The target is a bacterial STAS domain-containing protein.

Target sequence: MQIVKIKQDMDAAAMASMKSEFEVLAASPKGIRLDLEKVEFIDSSGVGGIVFLFKRLRERSLDLSLINVDGQPLRLMQELRLGFLIKDIGGDLA

Starting nanobody, numbered sequentially along the chain: EVQLLESGGGLVQPGGSLRLSCAASGRTSSIRDLAWFRQAPGKERELVSEIYRSGRTNYADSVKGRFTISRDNSKNTLYLQMNSLKPEDTAVYYCNAISIEGGDIVQYWGQGTLVTVSS

Modelled complex:
């Protein structure tokens, strides 16, 4: 499992700047866990990047999970029914 | 499930202060985020402030420097200290909780408490 901290909001400009990084992560030999502690905003471009990474890792039988998802990103994940990607560290919550 | 009960609303003059409280009960250990929203008559509900499990906070630009969100974990109570109140702050204020339950994200809402800022 490789933990990757996203250091900026996940809008169109940010996702464009992180495109090559996400392509490298999609080729990872390990499952990926994104730490969204610093992410206060995510739009459709950001969700698209997360879904892209999820699908590419799943094709290789690897998992994507998210941690420290709060605020607007959490509300958007609820609306899009993406709560299954969220994993609480250190708790016994599902 | 989580139940939320707001209190502390009322009538106050411009420049005055109020403190809102939201008592949480039920499965409060599953709560991840707590927030205050408000809705003025004829307007859409808007986020006022939120506090995360980590203790980090966020504020709408219109209330920064005037409002302070806090929580008391021993009492399972969320607070909103509202200072320098303006007529534009008049609204019904709602307590909101988000929990993660079995891979689902669940929101809970209180019934609201009315704040009126008028001379």

All structures and outcomes here are computed, and none has been measured in an experiment.

## Round 1

Q: The binder's Asp33, in CDR1, lies against the like-charged target Asp70 and hydrogen-bonds to the backbone of target Gly71. What does D33H do?

A: The calculation disfavors it, and the starting design remains the baseline. The nanobody cannot be placed reliably, so contacts offer no explanation. Removing the like charge is apparently not enough.

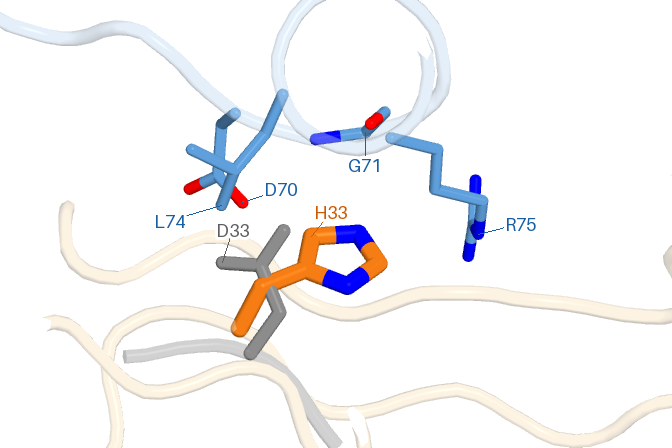
D33H near target Asp70, Gly71, Leu74 and Arg75, with the old side chain gray, the new one orange and target residues blue. Only one of the repeated predictions is pictured each time, with dashes for its possible hydrogen bonds; the discussion ignores those that don't recur across predictions.

## Round 2

Q: In the binder's CDR3, Gly102 has no steady contact, while Ile105 nestles among target Leu74, Met77, Gln78, Gly83 and Ile86. How do G102S and I105F fare together?

A: They are predicted to diminish binding and are dropped. The docking becomes uncertain. Phenylalanine may crowd the site, but the serine could also be responsible.

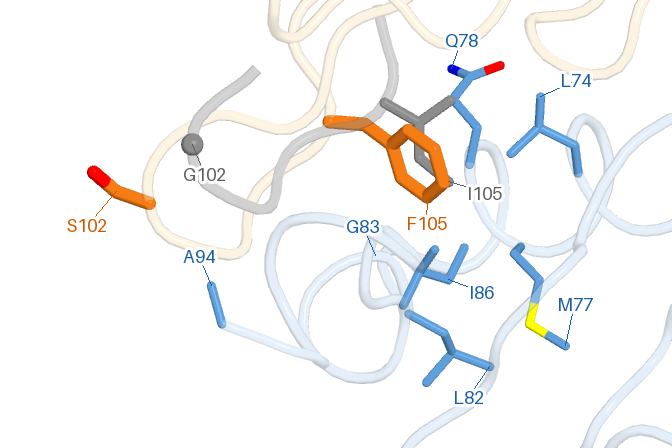
I105F and G102S, with target Leu74, Met77, Gln78, Gly83 and Ile86.

## Round 3

Q: The binder's Arg32, in CDR1, forms salt bridges with target Asp70 and Asp88, hydrogen-bonds to the Val69 backbone and touches Leu74. What follows from R32L?

A: The modelled interaction gets weaker, so arginine stays. No dependable pose emerges, plausibly because leucine can supply neither the charge nor the side-chain hydrogen bond.

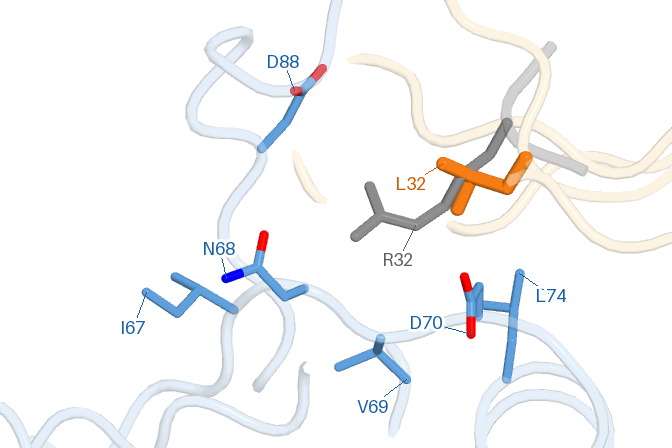
R32L beside target Val69, Asp70, Leu74 and Asp88.

## Round 4

Q: The binder's Asp33 and its CDR2 residue Tyr52 both contact target Asp70 and Gly71. What happens with D33H plus Y52D?

A: The pair is disfavored by the calculation and set aside. The binding geometry is unresolved. An added acid could repel target Asp70, but D33H is already disfavored alone, so the part played by Y52D is unknown.

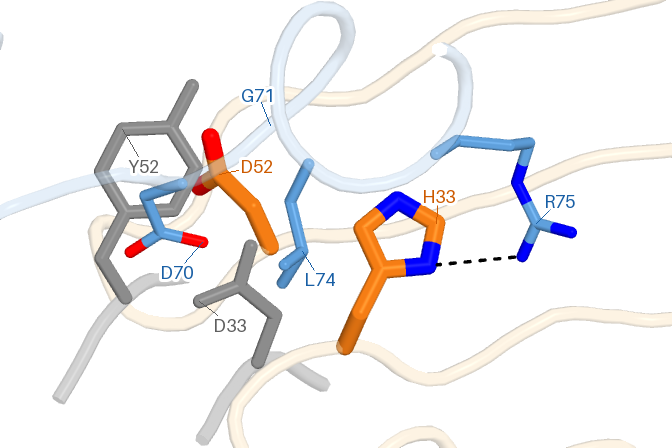
D33H and Y52D, with target Asp70, Gly71, Leu74 and Arg75.

## Round 5

Q: The binder's Asp33 sits by target Asp70 and Gly71, and Ile98, in CDR3, rests against target Leu74 and Arg75. What do D33L and I98L do together?

A: The modelled interaction gets much stronger, and this becomes the baseline. Both leucines contact target Leu74 and Arg75, and Leu33 also covers Gly71. The binder's Arg32 trades its salt bridge to target Asp70 for packing, Arg53 gains a backbone hydrogen bond to Asp70, and Gln107 loses its bond to target Gln78.

Nonpolar contact with the helix, together with relief of charge repulsion, probably outweighs the lost polar bonds. This round cannot divide the credit between the mutations.

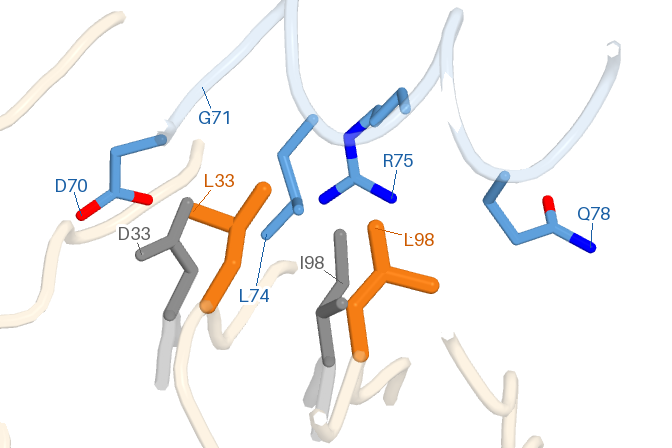
D33L and I98L, with target Asp70, Gly71, Leu74, Arg75 and Gln78.

## Round 6

Q: The binder's Gly103, in CDR3, makes a backbone-to-backbone hydrogen bond with target Phe84. What is the effect of G103D?

A: It is predicted to boost binding and joins the baseline. Asp103 keeps the bond and also leans against Phe84. The added contact may help, as may a loop made less flexible by losing a glycine.

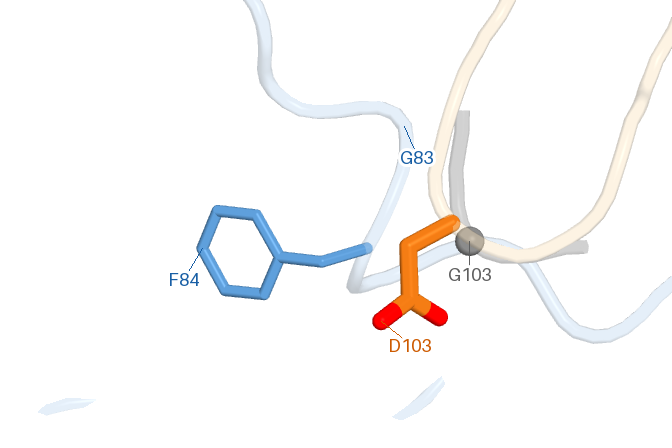
G103D beside target Gly83 and Phe84.

## Round 7

Q: The binder's Leu33 touches target Gly71, Leu74 and Arg75. How does L33E compare?

A: The calculation strongly disfavors it, and leucine stays. Glu33 forms a salt bridge with target Arg75, bonds to the Gly71 backbone and still touches Leu74, but the binder's Arg53 loses its backbone bond to target Asp70. Burying a charge near that aspartate probably costs more than the salt bridge returns.

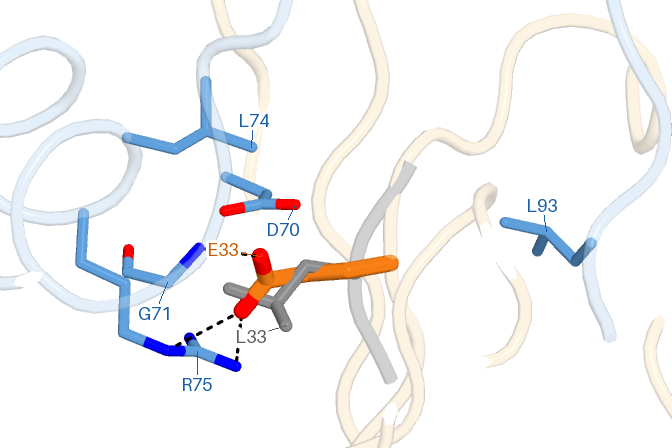
L33E among target Asp70, Gly71, Leu74 and Arg75.

## Round 8

Q: The binder's Leu98 lies against target Leu74 and Arg75. What does the reversion L98I do?

A: The modelled interaction weakens, so Leu98 is kept. Isoleucine now contacts only target Leu74. Leucine branches farther from the backbone, which may let it reach Arg75 in this setting, and the result suggests that I98L contributes to the gain in round 5.

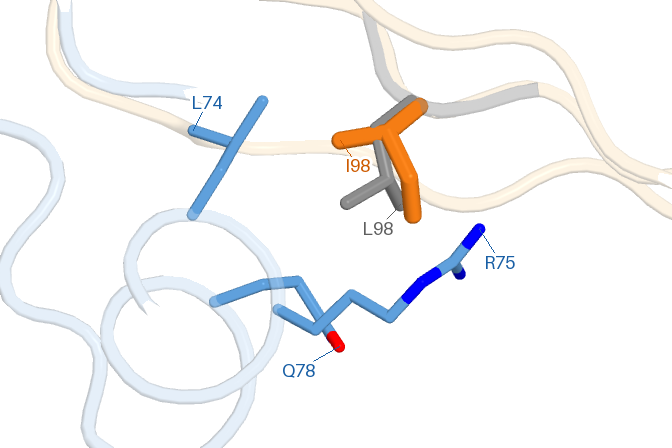
L98I beside target Leu74, Arg75 and Gln78.

## Round 9

Q: The binder's Tyr52 rests on target Asp70 and Gly71. What comes of Y52H?

A: Predicted binding is essentially unchanged, and the baseline keeps tyrosine. Histidine touches the same residues, suggesting that a smaller ring covers this loop adequately.

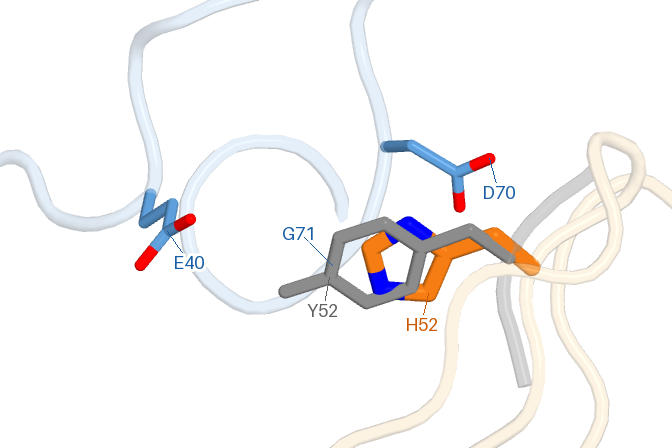
Y52H with target Glu40, Asp70 and Gly71.

## Round 10

Q: The binder's Leu34, in CDR1, has no steady target contact, while Leu98 meets target Leu74 and Arg75. How do L34I and L98Y fare?

A: The pair is predicted to diminish binding and is not kept. Ile34 likewise stays out of contact. Tyr98 touches target Arg75 and Gln78 but leaves Leu74, and the binder's Ile100 loses contact with target Asp88. The ring may fit poorly, though an effect of Ile34 on the nanobody's fold cannot be excluded.

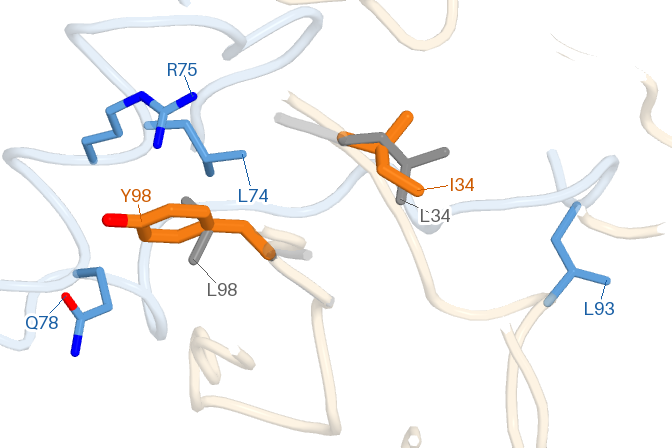
L98Y and L34I, with target Leu74, Arg75 and Gln78.

## Round 11

Q: With the binder's Leu98 still against target Leu74 and Arg75, what does L98W do?

A: The modelled interaction gets much weaker, and the mutation is discarded. The calculation settles on no trustworthy arrangement. Tryptophan is probably too bulky for the space beside this helix.

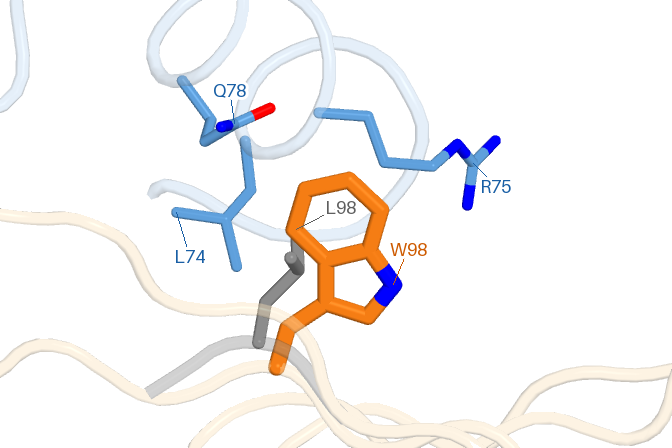
L98W near target Leu74, Arg75 and Gln78.

## Round 12

Q: The binder's Leu33 covers target Gly71, Leu74 and Arg75. What happens with L33N, which is similar in size but polar?

A: It is heavily disfavored by the calculation, leaving the baseline as it is. Asn33 hydrogen-bonds to the target's Gly71 backbone but gives up Leu74 and Arg75. The binder's Arg56 gains a salt bridge to target Asp70, while Arg53 loses its backbone bond there. Since asparagine is neutral, the position seems to need nonpolar packing as well as freedom from negative charge.

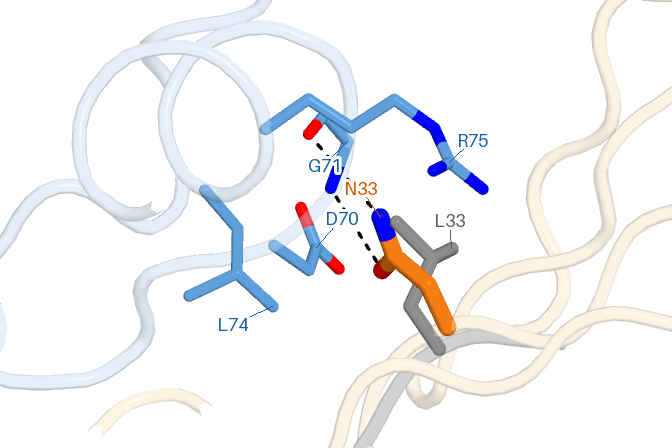
L33N with target Asp70, Gly71, Leu74 and Arg75.

## Round 13

Q: The binder's Arg53, in CDR2, has a backbone hydrogen bond to target Asp70, a salt bridge with Asp88 and contact with Gly91 and Asp92. What does R53Q change?

A: The calculation has no clear preference, so arginine remains. Gln53 retains only the backbone bond, and the binder's Ile100 also loses touch with target Asp88. The salt bridge seems to add little, perhaps because water competes for these charges.

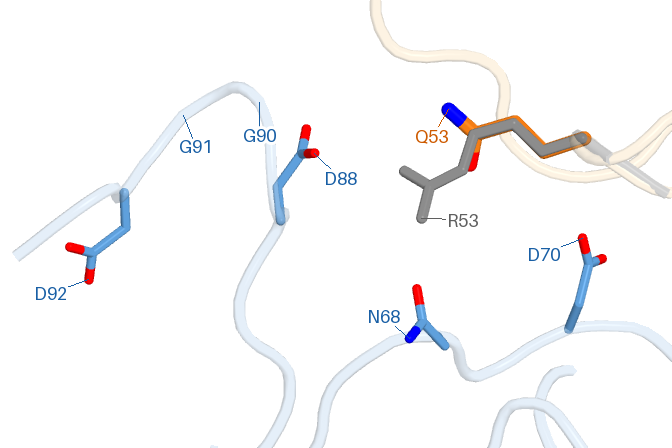
R53Q near target Asp70, Asp88, Gly91 and Asp92.

## Round 14

Q: The binder's Leu33 contacts target Gly71, Leu74 and Arg75, and Glu50, in CDR2, forms a salt bridge with that arginine. What do L33Q and E50D do together?

A: They are predicted to diminish binding sharply, and neither is kept. Gln33 hydrogen-bonds to target Asp70, Arg75 and the Gly71 backbone, while the shorter Asp50 only grazes Arg75. Lost nonpolar packing and the lost salt bridge could each be to blame.

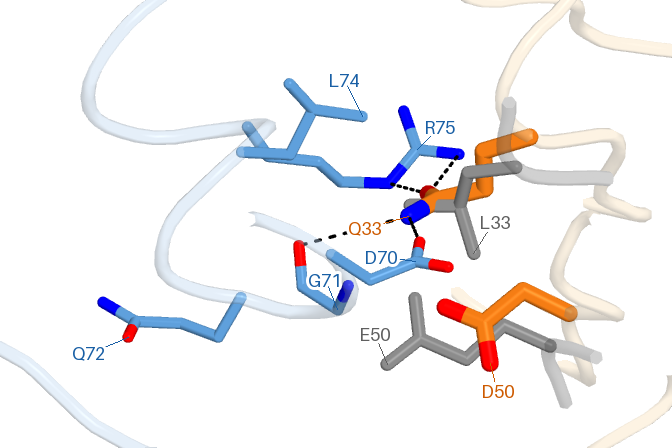
L33Q and E50D, with target Asp70, Gly71, Leu74 and Arg75.

## Round 15

Q: The binder's Leu98 sits against target Leu74 and Arg75. What is the result of L98P?

A: The modelled interaction becomes far weaker, so leucine stays. No reliable docking is found. Proline has less reach and lacks a backbone NH, so it may distort the base of CDR3.

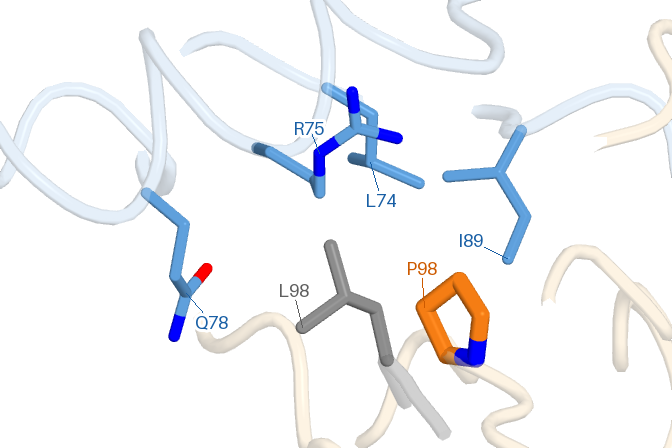
L98P beside target Leu74, Arg75 and Gln78.

## Round 16

Q: The binder's Asp103 touches target Phe84 and shares a backbone hydrogen bond with it. How does D103I fare?

A: The calculation disfavors it, and aspartate is retained. Ile103 makes the same contacts, so these do not explain the difference. Aspartate may suit the loop's shape or its exposure to water better.

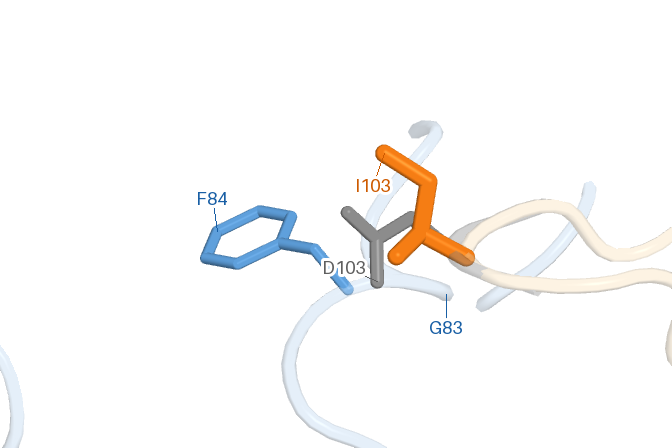
D103I with target Gly83 and Phe84.

## Round 17

Q: The binder's Arg53 bonds through its backbone to target Asp70, pairs with Asp88 and touches Gly91 and Asp92. What does R53Y do?

A: The modelled interaction gets stronger, and Tyr53 enters the baseline. Only the backbone bond remains. Glutamine keeps that same bond without any gain, so the contacts leave the improvement unexplained.

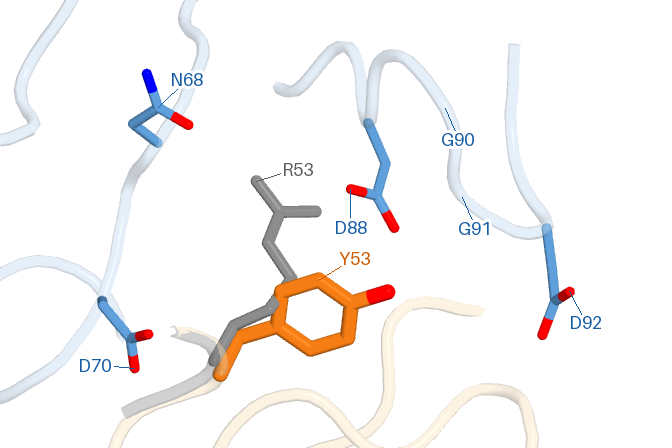
R53Y near target Asp70, Asp88, Gly91 and Asp92.

## Round 18

Q: The binder's Tyr52 contacts target Asp70 and Gly71, and Asp103 touches and bonds to target Phe84. What follows from Y52T with D103G?

A: Predicted binding stays about level, and the baseline stands. Thr52 touches only target Asp70, and Gly103 keeps just its backbone bond. The binder's Leu98 and Ile100 gain contact with target Gln78 and Ile86, respectively, while Leu33 loses target Leu74. These shifts may offset each other, but the mutations' separate effects are unknown.

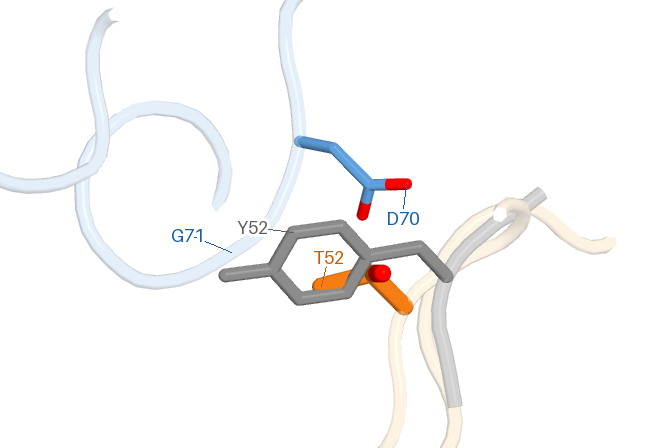
Y52T beside target Asp70 and Gly71.

## What the target wants

The best design carries D33L, R53Y, I98L and G103D. The calculation favors it strongly over the start and models its interface with confidence.

Final nanobody: EVQLLESGGGLVQPGGSLRLSCAASGRTSSIRLLAWFRQAPGKERELVSEIYYSGRTNYADSVKGRFTISRDNSKNTLYLQMNSLKPEDTAVYYCNALSIEGDDIVQYWGQGTLVTVSS

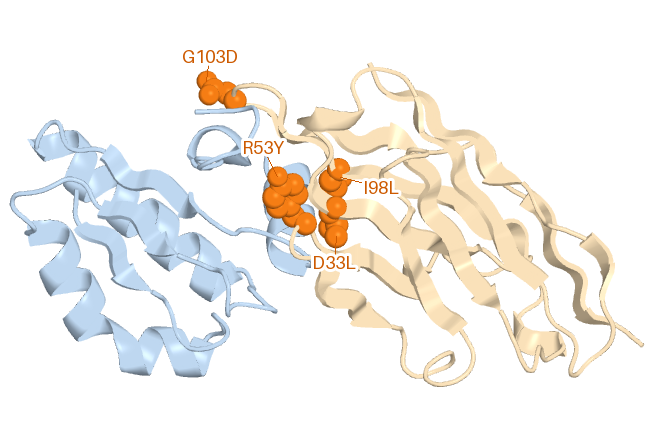
The final complex, with the target pale blue, the binder pale orange and side chains that differ from the start as orange spheres.

The predictions favor medium-sized nonpolar side chains against target Leu74 and Arg75, with leucine the best tried at binder positions 33 and 98. They disfavor polar or acidic residues at 33, even when these make hydrogen bonds or a salt bridge. At 98, isoleucine falls short, and large rings and proline are best avoided. The binder's Ile105 extends this packing toward target Met77 and Ile86, though it is never varied alone.

Around that core, the predictions favor keeping the binder's Arg32, which reaches target Asp88 and the Val69 backbone. The binder's Glu50, Asn96 and framework Phe37 all engage target Arg75, and Arg56 pairs with target Glu40, but their individual worth is untested. Binder positions 53 and 103 make backbone hydrogen bonds to target Asp70 and Phe84, respectively, with tyrosine preferred at 53 and aspartate at 103. Position 52 is more forgiving, accepting histidine about as well as tyrosine.